Researcher: The target is a toxin from Gammaproteobacteria: MSLFLISRAARGDLKNIAAYTQKTWGTEQRRSYIKELDRTFLFLAENPMSGTPCDYIISGLKKHRHESHTIFYENKDNSIFIVRVLHKSMDTESQLEKP

The starting binder is a nanobody: DVQLVESGGGLVQAGGSLRLSCAASGFNFEDYYMYWGRQAPGKGREWVSGISPLTGMTAYASSVKGRFTISRDNAKNTLYLQMNNLKPEDTALYYCARAYDSTRTPKLYWGQGTQVTVSS

A model of the two together, with the target as the first chain:
Amino acid sequence: MSLFLISRAARGDLKNIAAYTQKTWGTEQRRSYIKELDRTFLFLAENPMSGTPCDYIISGLKKHRHESHTIFYENKDNSIFIVRVLHKSMDTESQLEKP
Amino acid sequence: DVQLVESGGGLVQAGGSLRLSCAASGFNFEDYYMYWGRQAPGKGREWVSGISPLTGMTAYASSVKGRFTISRDNAKNTLYLQMNNLKPEDTALYYCARAYDSTRTPKLYWGQGTQVTVSS
């Protein structure tokens, strides 16, 4: 199954990434980078085992790096669930504990 | 209150077309990934298509790719599904959906559905 779902937290992450990218590099770069992230979500939905396990943080969690961001996701039934999209420099544990 | 109201279903001959609409209210529609799902008689609910809020990037189940087109109009808070070259196996109750806000649980808010019946 090739569907992905986005958590509330990940939706916020994407909005923040879009705002930062637009402010720093303009609207075209914002669109391009967010589209790359969306394509990567689709790739992970089609290849859910390709990510690196992060069970030490949350059981069943996987991660996948795309450029400057790491996508954290879970494989649920016939879909993947995008949990967070965090900049590679962020403290993963503290960010994943946020509601 | 989150509300999703589907319309545009009906009876159509195989090879025909229909356009479904989903009127959304009670949330900031433009911020959400939106989905279409369907449930054929005697079967479980399956997803059909999804669309990104920021880029408009789309995804489709393999059974409908090339025949169905999802789109959204954020100014009207409306989600669309254009269904072309319809087949009898497309007969189902079609639902639009939005992800649930509160947890890391993969739950969806679903509308009440609109019936699509494709005769051979």
């Amino acid at each position: 199954m090739s569907l992905f779902l986005i958590s509330r937290a990940a939706r916020g992450d994407l909005k923040n990434i879009a705002a930062y990218t637009q402010k720093t590099w303009g609207t075209e770069q914002r669109r391009s980078y967010i589209k790359e992230l969306d394509r990567t979500f689709l790739f992970l939905a089609e290849n859910p085992m390709s990510g690196t396990p992060c069970d030490y943080i949350i059981s069943g969690l996987k991660k996948h790096r795309h450029e400057s961001h790491t996508i954290f996701y879970e494989n649920k039934d016939n879909s993947i669930f995008i949990v967070r999209v965090l900049h590679k420099s962020m403290d993963t544990e503290s960010q994943l504990e946020k509601p | 209150d989150v509300q999703l109201v589907e319309s545009g279903g009906g009876l159509v001959q195989a090879g025909g077309s229909l356009r479904l609409s989903c009127a959304a209210s009670g949330f900031n529609f433009e911020d959400y990934y939106m989905y279409w799902g369907r449930q054929a008689p005697g079967k479980g609910r399956e997803w059909v298509s999804g669309i990104s809020p920021l880029t408009g990037m789309t995804a489709y189940a393999s059974s409908v790719k090339g025949r169905f087109t999802i789109s959204r109009d954020n100014a009207k808070n409306t989600l669309y599904l254009q269904m072309n070259n319809l087949k009898p196996e497309d007969t189902a109750l079609y639902y639009c959906a939005r992800a649930y806000d509160s947890t890391r649980t993969p739950k969806l808010y679903w509308g009440q559905g609109t019936q699509v019946t494709v005769s051979s």

How does it sit?

Modeller: All structures and binding outcomes here are computed predictions, not measurements. Numbering runs sequentially along each chain, without an antibody scheme.

The binder's Tyr33, Ser52 and Thr55 all hydrogen-bond to Asp38 on a target helix. Binder Tyr35, Trp47 and Leu108 cover the target's N-terminal stretch, while binder Asp31 and Asp101 form salt bridges with target Lys15 and Arg11, respectively. Each step is compared with the parent sequence, meaning the best design so far.

Researcher: How should S52R, in CDR2, rank against the parent sequence?

Modeller: Far below it in predicted binding. Serine hydrogen-bonds to target Asp38, whereas the arginine variant has no reliable pose. The charge suits an aspartate, so bulk is the likelier problem.

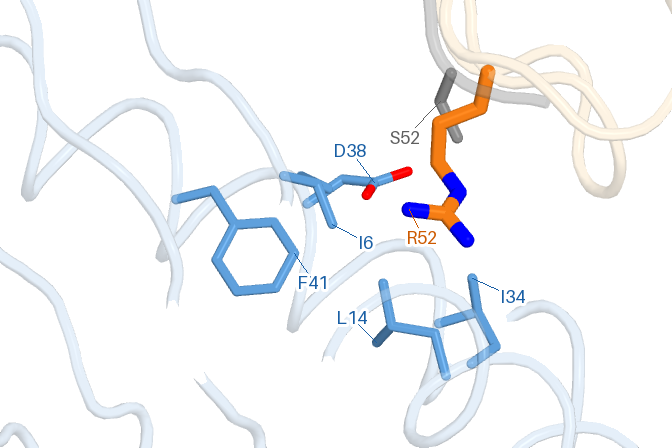
S52R, with the old side chain gray, the new one orange, and target Ile6, Leu14, Ile34, Asp38 and Phe41 blue. Here and below, any dashes link polar atoms that lie close in one sampled model; the text goes by what most predictions agree on, which may be fewer bonds.

Researcher: Does D101Y, in CDR3, outperform the parent sequence?

Modeller: No, it is predicted to underperform. Aspartate rests against target Arg8 and pairs with Arg11. The variant's placement is uncertain, but a neutral ring cannot supply that salt bridge.

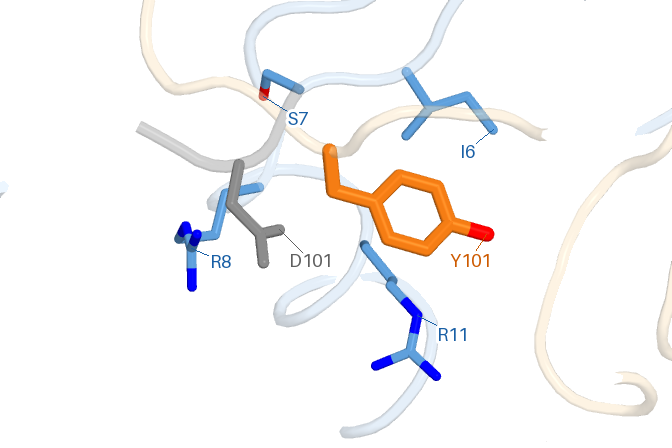
D101Y beside target Ile6, Ser7, Arg8 and Arg11.

Researcher: In what direction, if any, would D101Q move binding?

Modeller: Downward, in the prediction, with no dependable pose. Glutamine is polar but uncharged, which suggests that polarity alone cannot replace aspartate's attraction to target Arg11.

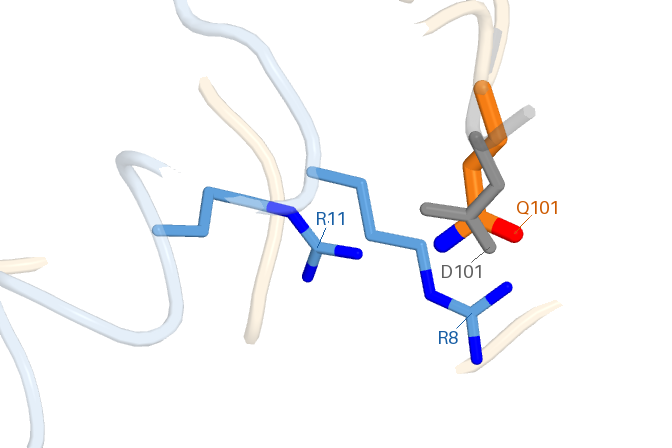
D101Q with target Arg8 and Arg11.

Researcher: Is binding better after M57E, in CDR2, or not?

Modeller: It is predicted to be worse. Methionine lies across target Asp38, Arg39 and Leu42. Glutamate's contacts are unresolved, but it plausibly sacrifices nonpolar packing and brings a negative charge near Asp38.

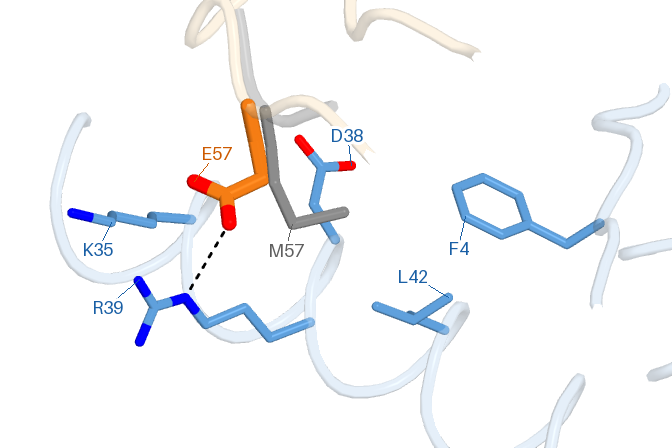
M57E with target Phe4, Lys35, Asp38, Arg39 and Leu42.

Researcher: Where does Y33K, in CDR1, rank?

Modeller: Far below the parent sequence, as modelled. Tyrosine nestles against target Phe4, Ile6 and Leu14 while hydrogen-bonding to Asp38. The variant cannot be placed reliably; a flexible, charged lysine is probably a poor substitute for a ring on that hydrophobic patch.

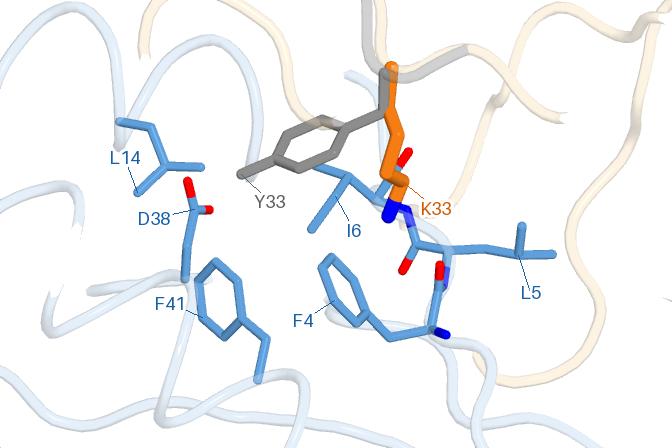
Y33K overlaid on the parent's pose, with target Phe4, Ile6, Leu14 and Asp38.

Researcher: Does D101K outperform the parent sequence?

Modeller: No, its predicted binding is far worse, and its pose is uncertain. Lysine puts a positive charge where aspartate meets target Arg8 and Arg11. Repulsion would explain why it costs more than the neutral replacements.

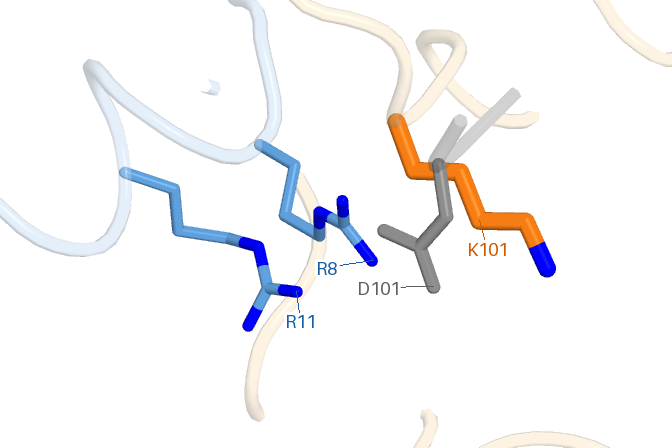
D101K beside target Arg8 and Arg11.

Researcher: Which way would S52P move binding?

Modeller: Downward, by prediction. No clear pose emerges, but proline lacks the hydroxyl that serine offers target Asp38 and may distort the loop. Both replacements here remove that hydroxyl, so it probably matters.

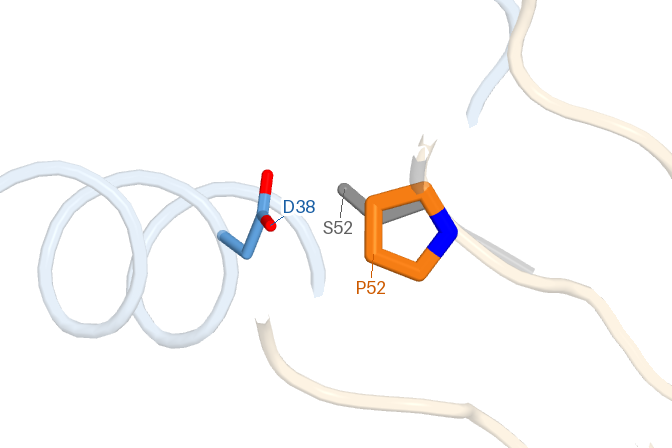
S52P with target Asp38.

Researcher: Is binding better after L54I, in CDR2?

Modeller: Not better; it is expected to be about the same. Leucine touches target Leu14 and Ile34, and isoleucine keeps only Ile34. The site seems to tolerate either hydrophobic shape. Leucine stays.

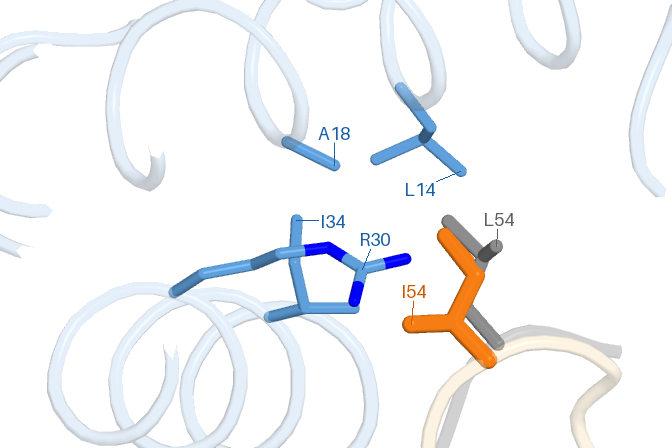
L54I among target Leu14, Ala18, Arg30 and Ile34.

Researcher: How should T55L, also in CDR2, be ranked?

Modeller: Below the parent sequence in predicted binding. Threonine sits against target Ile34 and Lys35 and hydrogen-bonds to Asp38. Leucine yields no trustworthy pose; its greater size and missing hydroxyl could both contribute.

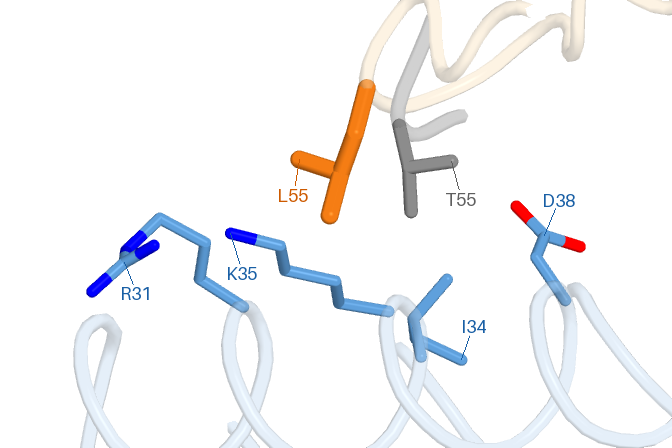
T55L with target Arg31, Ile34, Lys35 and Asp38.

Researcher: Does R104T, in CDR3, outperform the parent sequence?

Modeller: No, they are predicted to perform alike. Arginine leans on target Ile58 and Val83, whereas threonine only grazes Phe81, so that packing appears dispensable. The replacement is not kept.

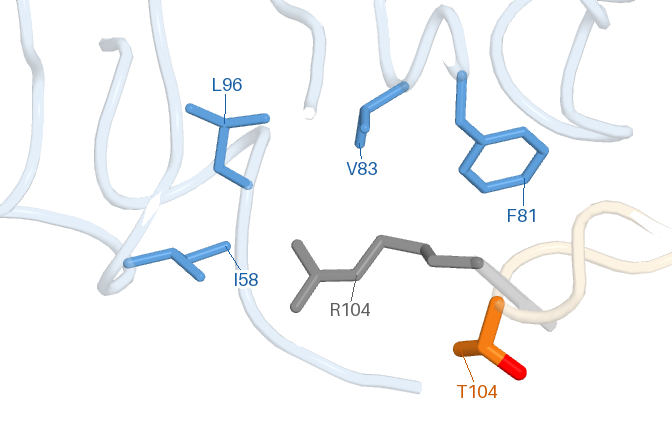
R104T with target Ile58, Phe81, Val83 and Leu96.

Researcher: In what direction would Y35M, in CDR1, move binding?

Modeller: Sharply downward, as computed. Tyrosine covers Leu3 and Leu5 on a target strand and hydrogen-bonds to the backbone of Phe4. Methionine's placement is unclear, but it has neither ring nor hydroxyl, and hydrophobicity alone seems insufficient.

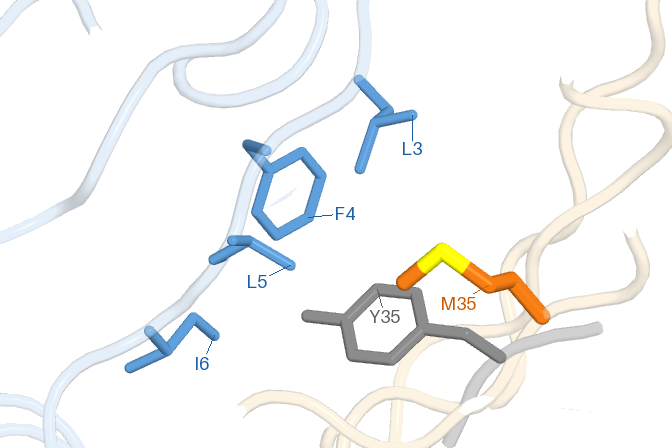
Y35M along target Leu3, Phe4, Leu5 and Ile6.

Researcher: Is binding better after Y35I, or not?

Modeller: It is predicted to be far worse, with no settled pose. Short, branched isoleucine cannot reproduce tyrosine's hydrogen bond to the target strand either. Neither replacement separates the ring's contribution from the hydroxyl's.

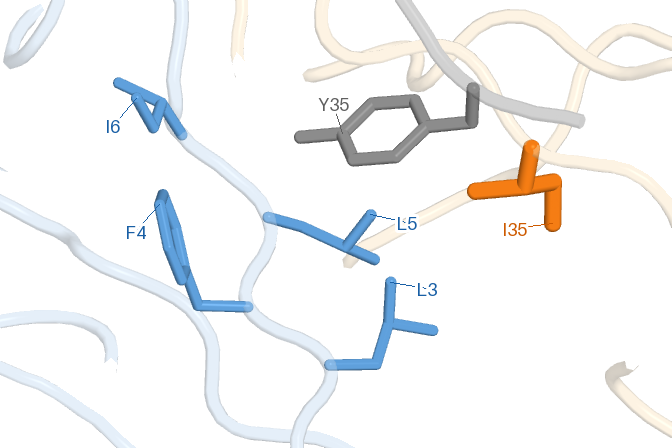
Y35I along target Leu3, Phe4, Leu5 and Ile6.

Researcher: How does T55S rank against the parent sequence?

Modeller: Above it in predicted binding, so Ser55 is carried forward. Like threonine, serine touches target Ile34 and Lys35 and hydrogen-bonds to Asp38. These unchanged contacts do not explain the gain, though losing a methyl group may ease the fit against the helix.

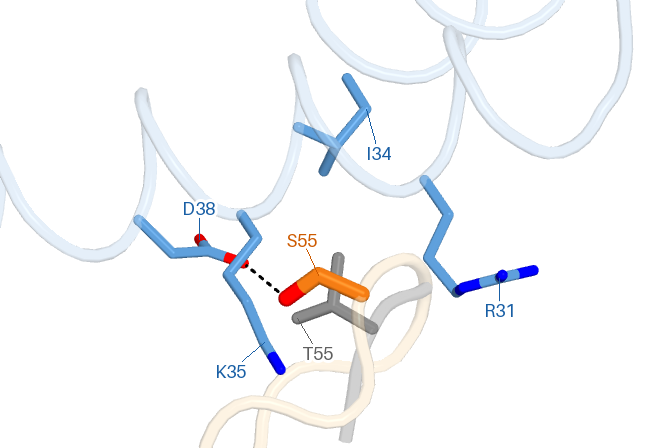
T55S with target Arg31, Ile34, Lys35 and Asp38.

Researcher: Does S55R outperform this new parent sequence?

Modeller: No, it is predicted to underperform by a wide margin, and its contacts are uncertain. Arginine removes the hydroxyl serving target Asp38 and may put bulk and positive charge beside target Lys35. Along with T55L, this suggests a position with little spare room.

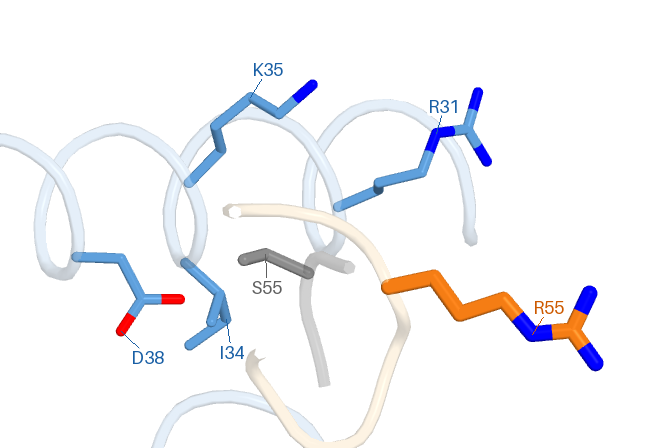
S55R overlaid on the parent's pose, with target Arg31, Ile34, Lys35 and Asp38.

Researcher: Which way, if any, would M57F move binding?

Modeller: Upward, in the prediction, and Phe57 joins the parent sequence. Methionine at this stage touches target Phe4, Asp38 and Arg39. Phenylalanine gives up Phe4 but spans Lys35, Asp38, Arg39 and Leu42. Its flat ring probably covers the helix face better, since even charged side chains offer nonpolar stems.

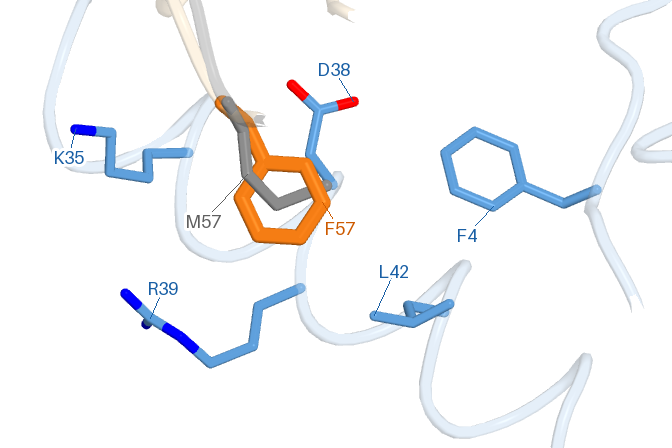
M57F with target Phe4, Lys35, Asp38, Arg39 and Leu42.

Researcher: Is binding better after L108Y, in CDR3?

Modeller: No, it is modelled as worse. Both side chains touch target Leu5, but other contacts shift. Binder Tyr35 loses target Leu5, binder Pro106 loses target Phe81, and binder Ser102 loses its backbone hydrogen bond with target Arg8. The larger ring may unsettle its neighbours, outweighing a new salt bridge from binder Asp101 to Arg8.

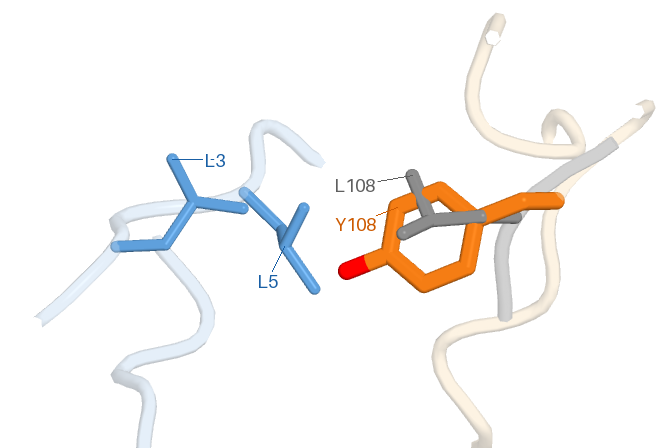
L108Y beside target Leu3 and Leu5.

Researcher: How does D101Y rank now that the parent sequence carries Ser55 and Phe57?

Modeller: Below it in predicted binding. Tyrosine lies against target Ile6, Arg8 and Arg11, but the salt bridge is gone. Binder Tyr32 also loses its hydrogen bond and packing with Arg11, and binder Asp31 loses its salt bridge with target Lys15. Added packing, including binder Pro106 on target Leu5, apparently cannot compensate.

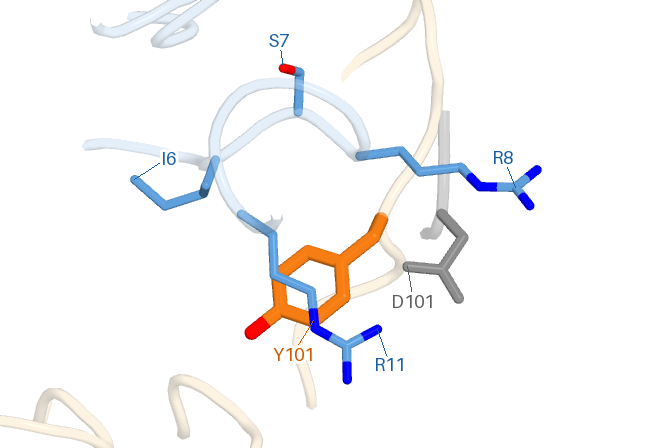
D101Y with target Ile6, Ser7, Arg8 and Arg11.

Researcher: Does F57Y outperform the parent sequence?

Modeller: No, it is expected to underperform. Both rings contact target Lys35, Asp38, Arg39 and Leu42, so the contacts leave the drop unexplained. The added hydroxyl might shed water without finding a partner.

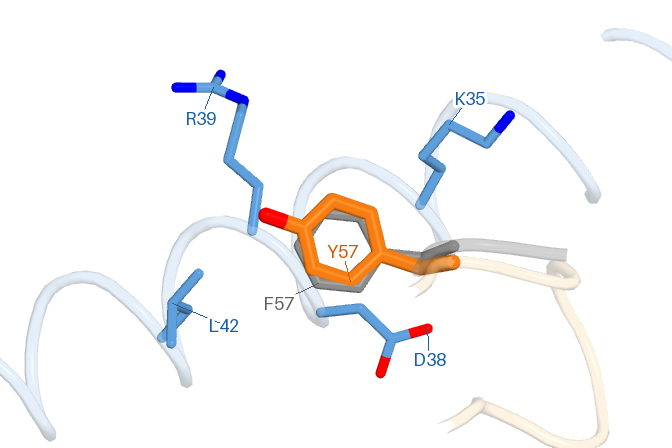
F57Y with target Lys35, Asp38, Arg39 and Leu42.

Researcher: In what direction would T103D, in CDR3, move binding?

Modeller: Upward, as predicted by the model, and Asp103 is kept. Threonine only brushes target Ser7, Phe81 and Pro99. Aspartate hydrogen-bonds to the backbone of target Ala9 and rests against Pro99. Ala9 lies near the start of a helix, where free backbone NH groups often suit a carboxylate, which may explain the gain.

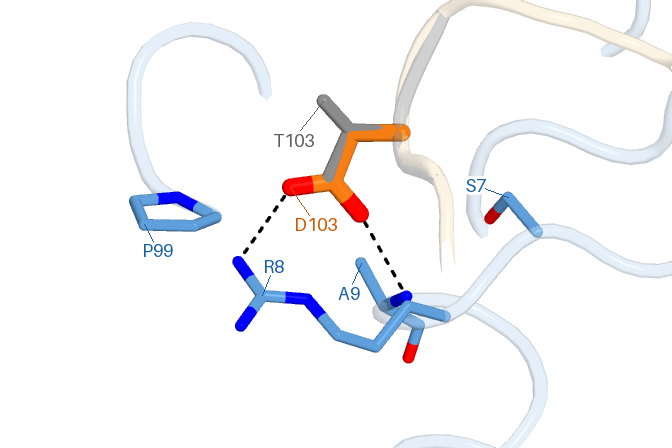
T103D with target Ser7, Arg8, Ala9 and Pro99.

Researcher: Which design is best overall?

Modeller: The one carrying T55S, M57F and T103D. Its predicted binding is far better than the starting design's, and its interface is modelled with confidence: DVQLVESGGGLVQAGGSLRLSCAASGFNFEDYYMYWGRQAPGKGREWVSGISPLSGFTAYASSVKGRFTISRDNAKNTLYLQMNNLKPEDTALYYCARAYDSDRTPKLYWGQGTQVTVSS

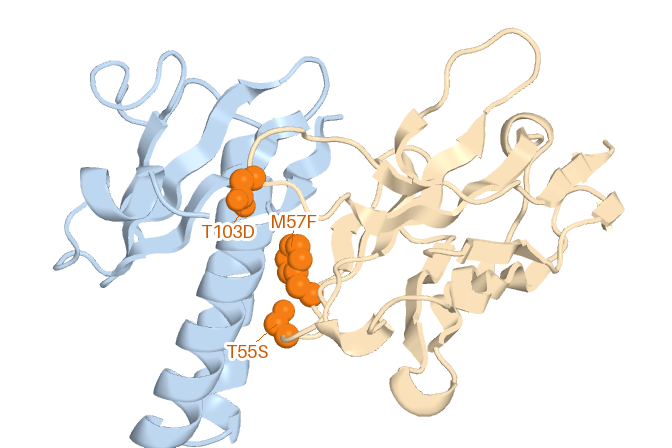
The final complex, with the target pale blue, the binder pale orange and side chains that differ from the start as orange spheres.

Researcher: What does this target want from a binder?

Modeller: The predictions favor hydroxyls around target Asp38, supplied by binder Tyr33 and small serines at 52 and 55. They also favor binder Tyr35 against the target's N-terminal strand, Phe57 across the helix face, and leucine over tyrosine at 108. In CDR3, they favor aspartate at 101 for target Arg11 and at 103 for the backbone of target Ala9.

Binder positions 54 and 104 tolerate the replacements tried. The predictions argue against giving up Tyr33 or Tyr35, putting bulk at 52 or 55 or proline at 52, placing glutamate or tyrosine at 57, and removing or, especially, reversing the charge at 101.